Client: A proline marks this site, one of a pair separated by a valine in a loop of a fimbrial protein from Enterobacter agglomerans. The binder is a nanobody.

The target sequence is: MSVKNIPIYSKRTTVVILALSTFAVQPGVHAEQKGDERLVEFHGTLRKKPCHVAGGQDINVQFGNIGINRVDGQRYVKPVPYTLTCDEVNKAWSLGLSIKGIPAGFESTALKTSVAGLGIRILQNGKPLQINAVIPVNYQNPPVLQAVPVREEGTVLSEQDFSLTATLVAAYQ

The starting nanobody is: QVQLQESGGGLVQAGGSLRLSCAASGSISSGYQMTWYRQAPGKQREWVATMNSGGRTLYASSVEGRFTLSRDNAKNTVYLQMNSLKPEDTAVYYCNLVQNGREYWGQGTQVTVSS

Modelled complex:
Amino acid sequence: MSVKNIPIYSKRTTVVILALSTFAVQPGVHAEQKGDERLVEFHGTLRKKPCHVAGGQDINVQFGNIGINRVDGQRYVKPVPYTLTCDEVNKAWSLGLSIKGIPAGFESTALKTSVAGLGIRILQNGKPLQINAVIPVNYQNPPVLQAVPVREEGTVLSEQDFSLTATLVAAYQ
Amino acid sequence: QVQLQESGGGLVQAGGSLRLSCAASGSISSGYQMTWYRQAPGKQREWVATMNSGGRTLYASSVEGRFTLSRDNAKNTVYLQMNSLKPEDTAVYYCNLVQNGREYWGQGTQVTVSS
Repeated sequence: MSVKNIPIYSKRTTVVILALSTFAVQPGVHAEQKGDERLVEFHGTLRKKPCHVAGGQDINVQFGNIGINRVDGQRYVKPVPYTLTCDEVNKAWSLGLSIKGIPAGFESTALKTSVAGLGIRILQNGKPLQINAVIPVNYQNPPVLQAVPVREEGTVLSEQDFSLTATLVAAYQ
Repeated sequence: QVQLQESGGGLVQAGGSLRLSCAASGSISSGYQMTWYRQAPGKQREWVATMNSGGRTLYASSVEGRFTLSRDNAKNTVYLQMNSLKPEDTAVYYCNLVQNGREYWGQGTQVTVSS
């Protein structure tokens, strides 16, 4: 009984495997797989508890009457009266703050208003803040935000009311 | 549910000093923003200075270097130290507190600076 151990040759594994490839027609569906096993799928969403801006209330900034010839990006500064309340705080989590809205075409740090050539520049601790940009913040020491009217160079403003809306977002990154 | 009381206003000569107080009664959140505004007769209310719960302060350019915010958390009181007062500082001074999406206003305190 000679053992001819030559081959590795022997066994077909190769051939059988190729035949299996023809079944691409029915990729494995979980509930309809044949045999003694079934896929169990686990799904879920991990999330951090949210932070709230201004307790979930709208923030109103009123400029009142502003002189059309006095709009210079320095006059009529108003604080944005917001606060942060986070349901969970973890020192390993990065908190981001952003003001979301439509930038004025003439200045990316200003929100577009209902009046052409009039924008509202947003300041973070007295310095211009890019609209839609997320800045890192410390929950224990959030920035002071301010709003100031600005005019596009060369624009002639007329007497009228103006308005705009934007969304102040605080979220863990 | 929060009430604010301003005090410390009065008449002072130009170059003098006053310290305004804004005392809050009721429940004060760990997150707040306190602002001083002022309103001279016939003028719109204008921003003076802001302090948040983190202790950040900002000042209007007209008062920077002359006015200083401070606070006593045990008394729920914020102070506005006003030095080198000018006749242009004459106004009713109001404190404003923002917390939990609500604004609270005091009744105001008169500051009069004589030349």

How does it sit on the target?

Consultant: All structures and binding effects here are computed, and none is measured. Numbering runs sequentially along each chain, with no antibody scheme.

The nanobody's framework Trp47 lies against the target's Val77, Pro79 and Gln146, while framework Gln44 meets Gly64 and Asn65. CDR1 reaches the target's Val80, CDR2 lies along its Asn141 to Val144 stretch and Asn125, and CDR3 touches its Pro81 and Ala54. Each step is compared with the working design, the best so far.

Client: What does V98M do in CDR3?

Consultant: Predicted affinity is far lower. The binder's Val98 rests against the target's Pro81, a compact nonpolar pairing. With methionine, no reliable binding arrangement emerges, so there are no new contacts to interpret. The longer chain may not fit beside the proline ring.

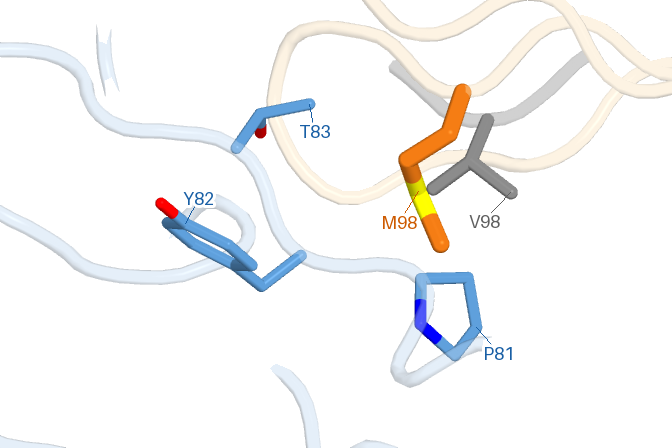
V98M near the target's Pro81, Tyr82 and Thr83, with the old side chain gray, the new one orange and target residues blue. Each close-up shows one of several predicted models, with close polar atoms joined by dashes; the text goes by what most predictions agree on, which may be fewer bonds.

Client: And V98L?

Consultant: The calculation strongly disfavors it. The valine's contact with Pro81 again gives way to an uncertain placement of the nanobody. Leucine is also hydrophobic, but it is larger and branches farther from the backbone, so size and shape seem to matter here.

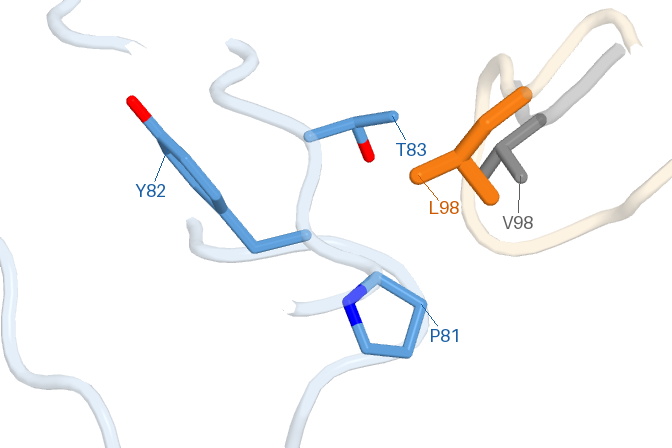
V98L beside the target's Pro81, Tyr82 and Thr83.

Client: How about G101L, in the same loop?

Consultant: By the model, it is much less likely to bind. The binder's Gly101 makes a backbone-to-backbone hydrogen bond with the target's Ala54, and the leucine variant has no dependable pose. Having no side chain may be what lets this loop bend or approach closely enough to bond.

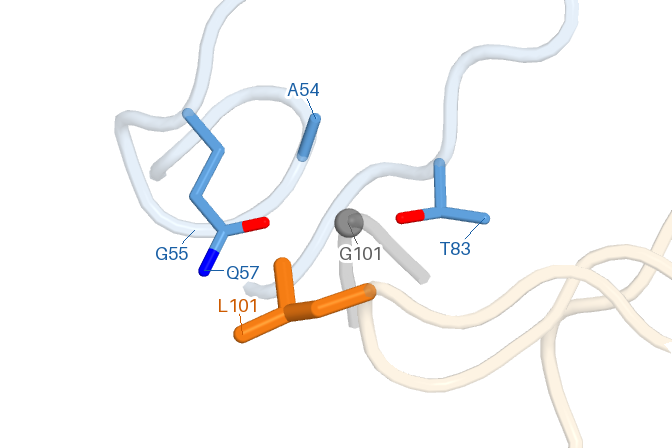
G101L with the target's Ala54, Gly55, Gln57 and Thr83.

Client: What happens with G55E in CDR2?

Consultant: It is predicted to bind worse. The binder's Gly55 only grazes the target's Asn141, and glutamate finds no lasting partner. The contacts explain little, though losing glycine's flexibility could strain the turn.

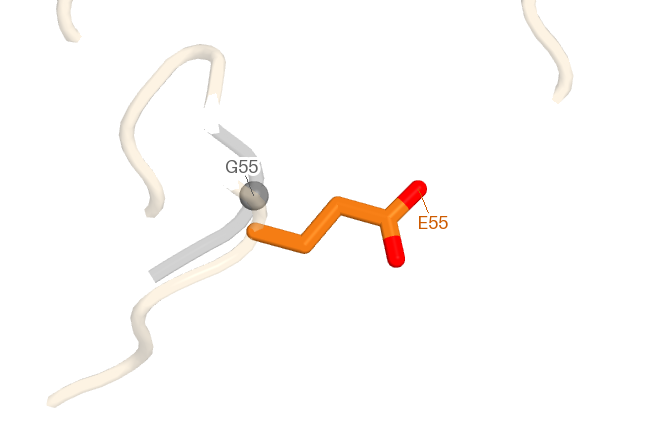
G55E, with no target residue near enough to be drawn.

Client: What about Q33I in CDR1?

Consultant: Predicted affinity is much lower. The binder's Gln33 hydrogen-bonds to the backbone of the target's Val80. Isoleucine leans on Pro81 instead, and its side chain cannot form that bond. The binder's Arg56 also loses its packing and a hydrogen bond with Asn141, plus its bond to the Pro142 backbone. A nonpolar contact apparently cannot replace this polar anchor.

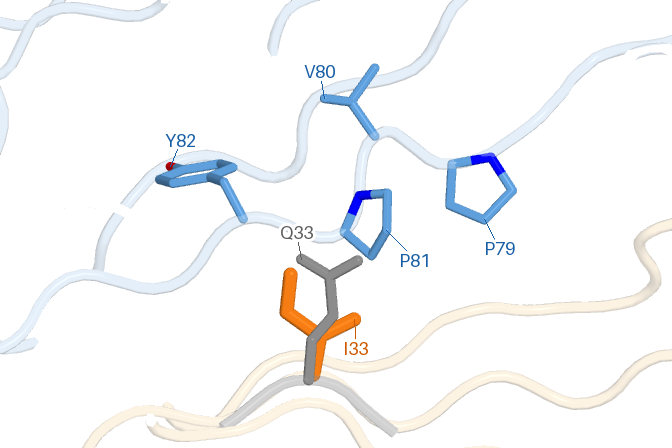
Q33I alongside the target's Pro79, Val80, Pro81 and Tyr82.

Client: How does G54A fare in CDR2?

Consultant: The calculation disfavors it. The binder's Gly54 brushes the target's Gln140 and Asn141, and alanine makes firmer contact with Asn141. That contact brings no net benefit, perhaps because even a methyl group crowds the turn or restricts its shape.

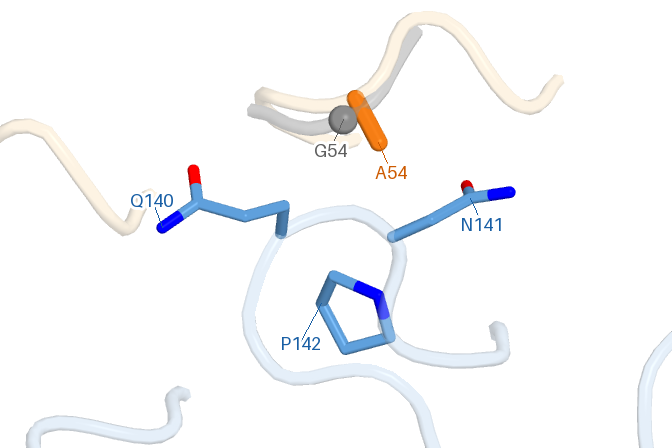
G54A next to the target's Gln140, Asn141 and Pro142.

Client: And N52H, nearby?

Consultant: It is predicted to bind far worse. The binder's Asn52 hydrogen-bonds to the backbone of the target's Pro142 and lies against Val144. Histidine leaves the pose unresolved. Its ring can form hydrogen bonds too, but may be too bulky for the place the small amide occupies.

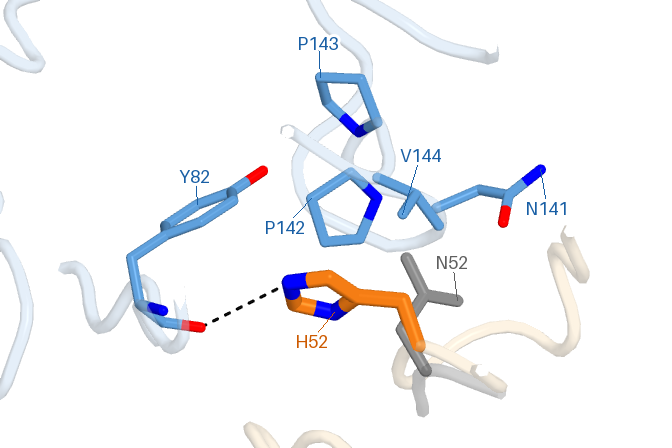
N52H with the target's Tyr82 and Asn141 through Val144.

Client: What does G31T do in CDR1?

Consultant: Predicted affinity is higher, and this becomes the working design. The binder's Gly31 just skims the target's Thr83, while threonine also reaches lightly toward Leu84, Thr85 and Tyr139.

CDR2 adjusts as well. The binder's Thr50 gains contact with Val144, Asn52 trades its Val144 contact for a hydrogen bond to Asn141, and Arg56 loses a bond to Asn141. The gain could come from filling space at position 31, from these shifts, or from both.

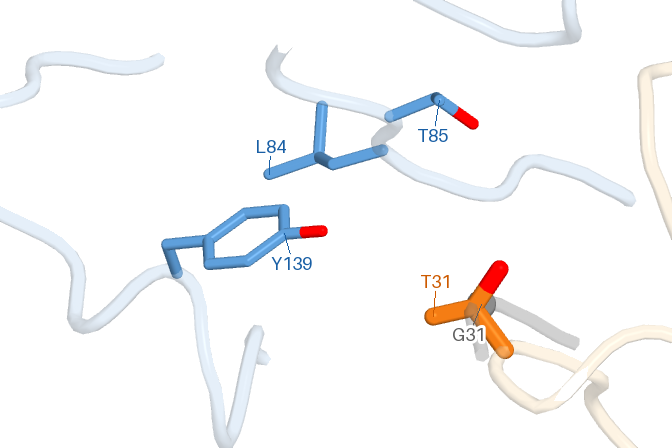
G31T near the target's Leu84, Thr85 and Tyr139.

Client: With that threonine in place, what about R56S in CDR2?

Consultant: The variant is less likely to bind, by the model. The binder's Arg56 lies across the target's Asn125, Asn141 and Val144 and bonds to the Asn141 backbone. Serine offers a hydrogen bond to Asn141 but none of the packing. Arginine's long stem probably contributes along with its polar tip.

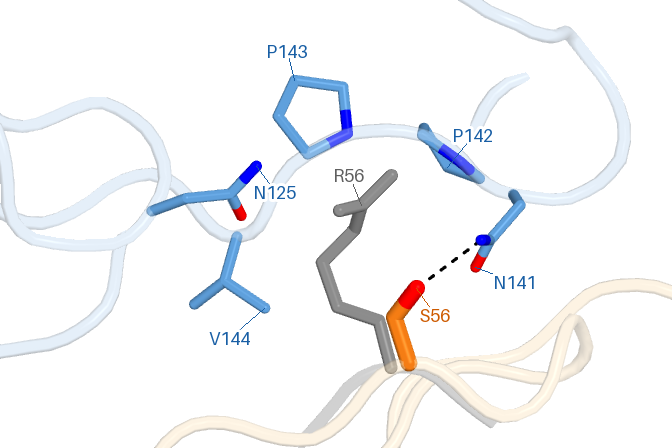
R56S with the target's Asn125 and Asn141 through Val144.

Client: And N100I in CDR3?

Consultant: It is heavily disfavored by the calculation. The binder's Asn100 lightly touches the target's Ala54, Gly55, Thr83 and Thr85. Isoleucine is similarly loose, brushing Gln57 in place of Thr85. Meanwhile the binder's Asn52 gives up its bond to Asn141 and returns to Val144. These small shifts hardly explain so large a drop, though a branched hydrophobic residue may suit this loop poorly.

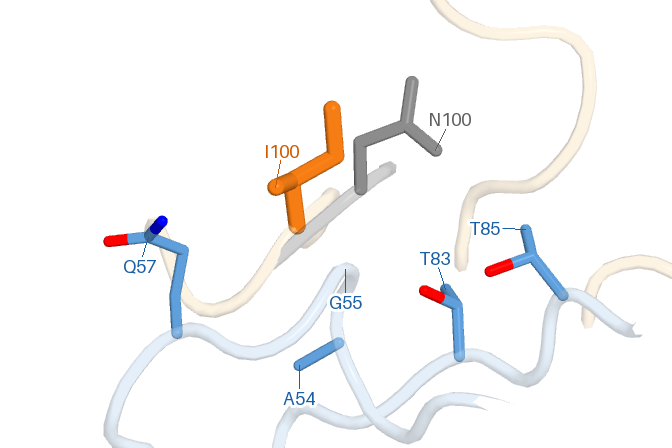
N100I among the target's Ala54, Gly55, Gln57, Thr83 and Thr85.

Client: What about G54E in CDR2?

Consultant: Predicted affinity is far lower. Where the binder's glycine brushes Gln140 and Asn141, glutamate yields no trustworthy pose. Since alanine is also disfavored, the likely problem is having a side chain at all, with bulk or charge adding to the cost.

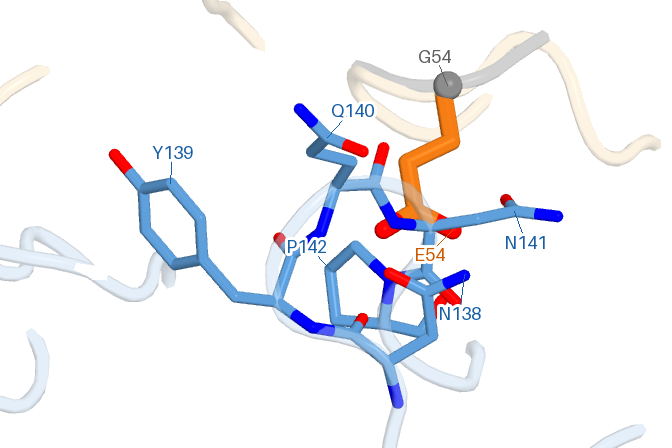
G54E laid onto the earlier design's pose, near the target's Asn138 through Pro142.

Client: How does Q99L come out in CDR3?

Consultant: Predicted affinity is essentially unchanged, and the working design keeps Gln99. Glutamine and leucine both make only glancing contact with the target's Thr83, which suggests this side chain contributes little to the interface.

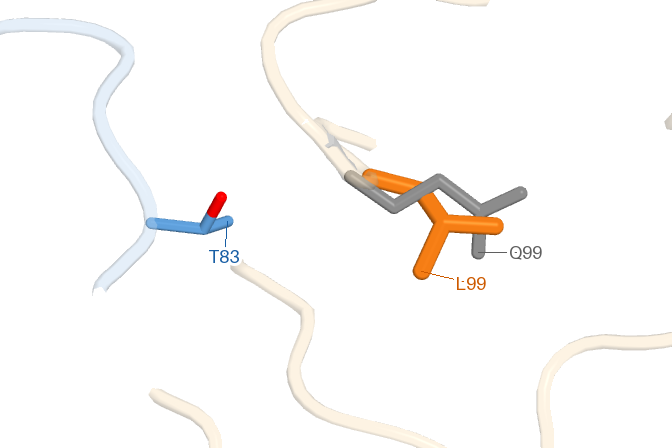
Q99L beside the target's Thr83.

Client: And its neighbor, with V98I?

Consultant: It is predicted to bind much worse. Isoleucine still rests on the target's Pro81, as valine does, but the binder's Asn52 exchanges its Asn141 bond for contact with Val144. The contacts alone do not account for the size of the loss. Taken with methionine and leucine, it suggests that even one extra carbon is too much here.

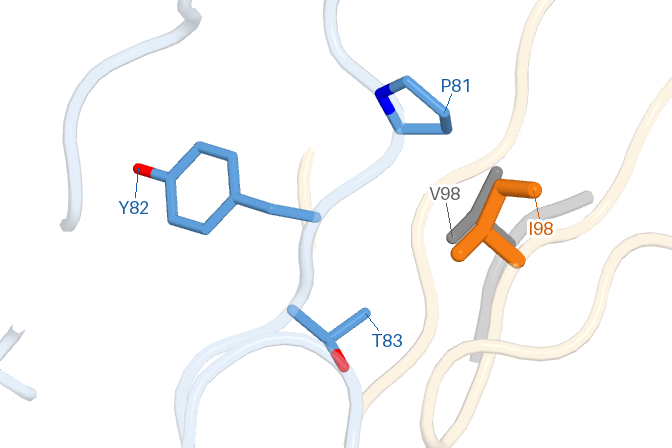
V98I against the target's Pro81, Tyr82 and Thr83.

Client: What happens with T31R in CDR1?

Consultant: The calculation favors it, so Arg31 replaces threonine in the working design. Threonine only brushes the target's Thr83, Leu84, Thr85 and Tyr139. Arginine hydrogen-bonds to the backbones of Leu84 and Tyr139, makes a further bond to Tyr139, and packs against both Thr85 and Tyr139. Its length and multiple donors seem to let it bridge two target segments.

In CDR2, the binder's Asn52 regains contact with Val144, and Arg56 adds a hydrogen bond to Asn125.

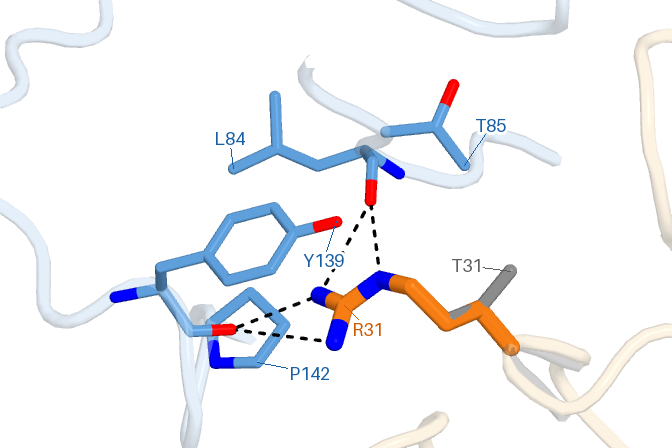
T31R with the target's Leu84, Thr85, Tyr139 and Pro142.

Client: On that design, what does R56N do?

Consultant: By the model, it is far less likely to bind. The binder's Arg56 now bonds to the target's Asn125 and the backbones of Asn141 and Pro142, while lying against Asn125 and Val144. Asparagine merely grazes Asn141, Pro142 and Val144. Like serine, it appears too short to span this patch.

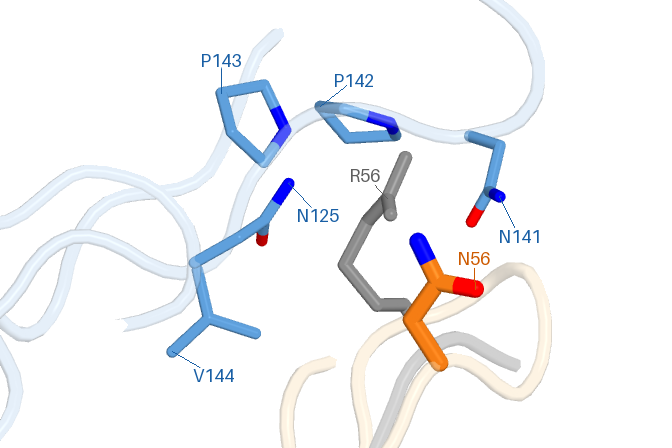
R56N near the target's Asn125 and Asn141 through Val144.

Client: What about R31P?

Consultant: Predicted affinity is lower. Proline sits against the target's Thr83 and Leu84 but has no hydrogen-bond donor, and arginine's bonds to Leu84 and Tyr139 disappear. Elsewhere, the binder's Gln44 gains contact with Gly64, and Arg56 loses its bond to the Asn141 backbone. The new packing apparently falls short of replacing the polar network.

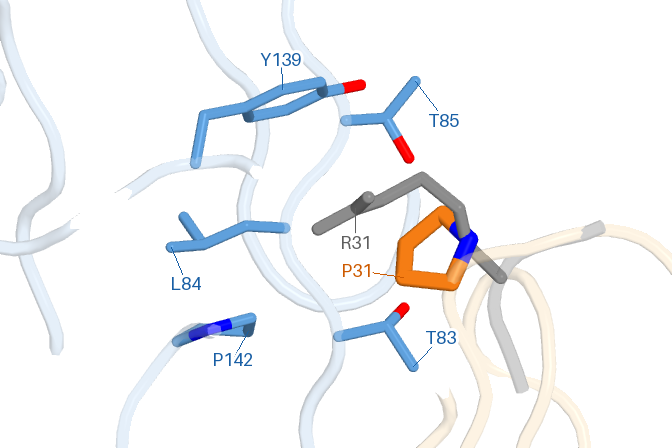
R31P with the target's Thr83, Leu84, Thr85, Tyr139 and Pro142.

Client: And R31N?

Consultant: This mutation is predicted to bind worse. Asparagine keeps hydrogen bonds to the target's Leu84 backbone and to Tyr139, but lacks arginine's bond to the Tyr139 backbone and its packing on Thr85 and Tyr139.

The binder's Gln44 and Arg56 pick up contacts with Gly64 and Pro143, respectively. In CDR3, however, Asn100 loses a backbone hydrogen bond to Thr83, and Glu103 leaves Pro81. Position 31 seems to need reach as well as polarity.

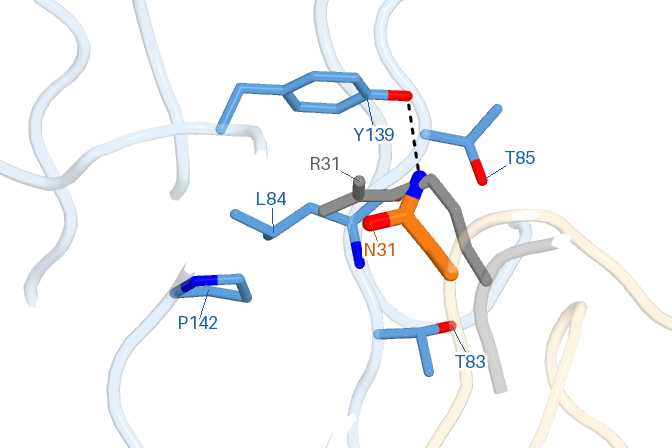
R31N beside the target's Thr83, Leu84, Thr85, Tyr139 and Pro142.

Client: How does G101E fare in CDR3?

Consultant: It is disfavored by the calculation. Glutamate lies against the target's Ala54 and Gly55, but glycine's backbone bond with Ala54 is gone. The binder's Asn100 also loses its bond to Thr83 and Glu103 its contact with Pro81, although Arg56 gains Pro143. Together with leucine, this suggests that a side chain here disturbs how CDR3 settles.

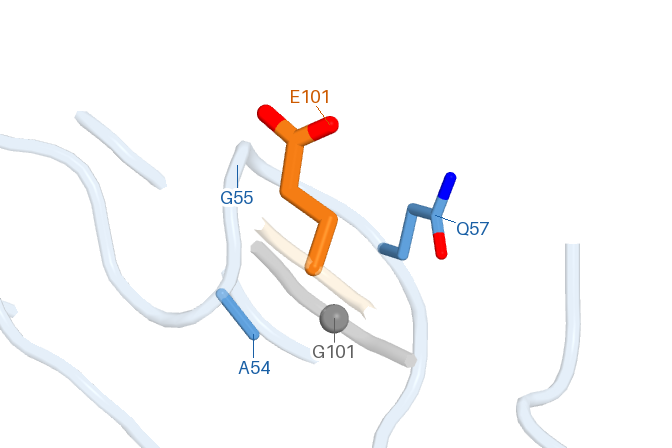
G101E near the target's Ala54, Gly55 and Gln57.

Client: Which design is best overall?

Consultant: The one from the T31R step. It differs from the start only by G31R, reached through threonine, and is predicted to bind far better, with a confidently modelled interface.

Its sequence is: QVQLQESGGGLVQAGGSLRLSCAASGSISSRYQMTWYRQAPGKQREWVATMNSGGRTLYASSVEGRFTLSRDNAKNTVYLQMNSLKPEDTAVYYCNLVQNGREYWGQGTQVTVSS

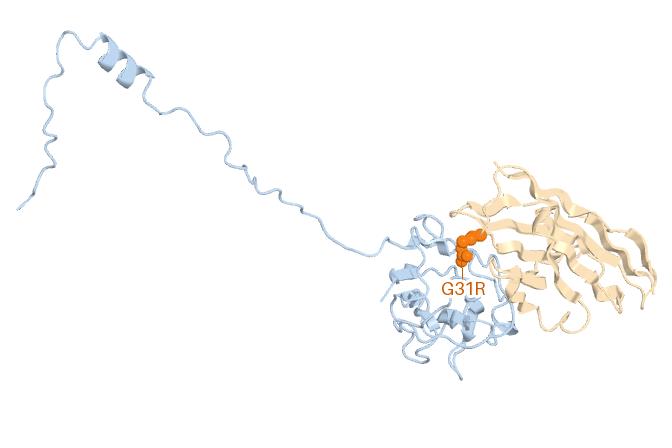
The whole final complex, with the target pale blue, the binder pale orange and the side chain that differs from the start, Arg31, as orange spheres.

Client: So what does this target want from a binder?

Consultant: The predictions favor hydrogen bonds to its exposed backbone, supported by closely fitted packing. Long donor side chains do best at two binder positions: Arg31 links the target's Leu84, Thr85 and Tyr139, and Arg56 spans Asn125, Asn141, Pro142 and Val144. The amides of the binder's Gln33 and Asn52 suit the backbones of Val80 and Pro142, and compact Val98 suits Pro81.

Glycine is favored at binder positions 54, 55 and 101, and asparagine over isoleucine at 100, while 99 tolerates leucine. The binder's Tyr37 and Trp47 cover Pro79, Gln44 bonds to Asn65, Thr50 and Leu58 meet Val144, and Glu103 touches Pro81, though no step tests those positions.

The predictions argue against shortening either arginine, enlarging Val98 or Asn52, making Gln33 or Asn100 hydrophobic, and adding side chains to those three glycines, even when doing so creates a new contact.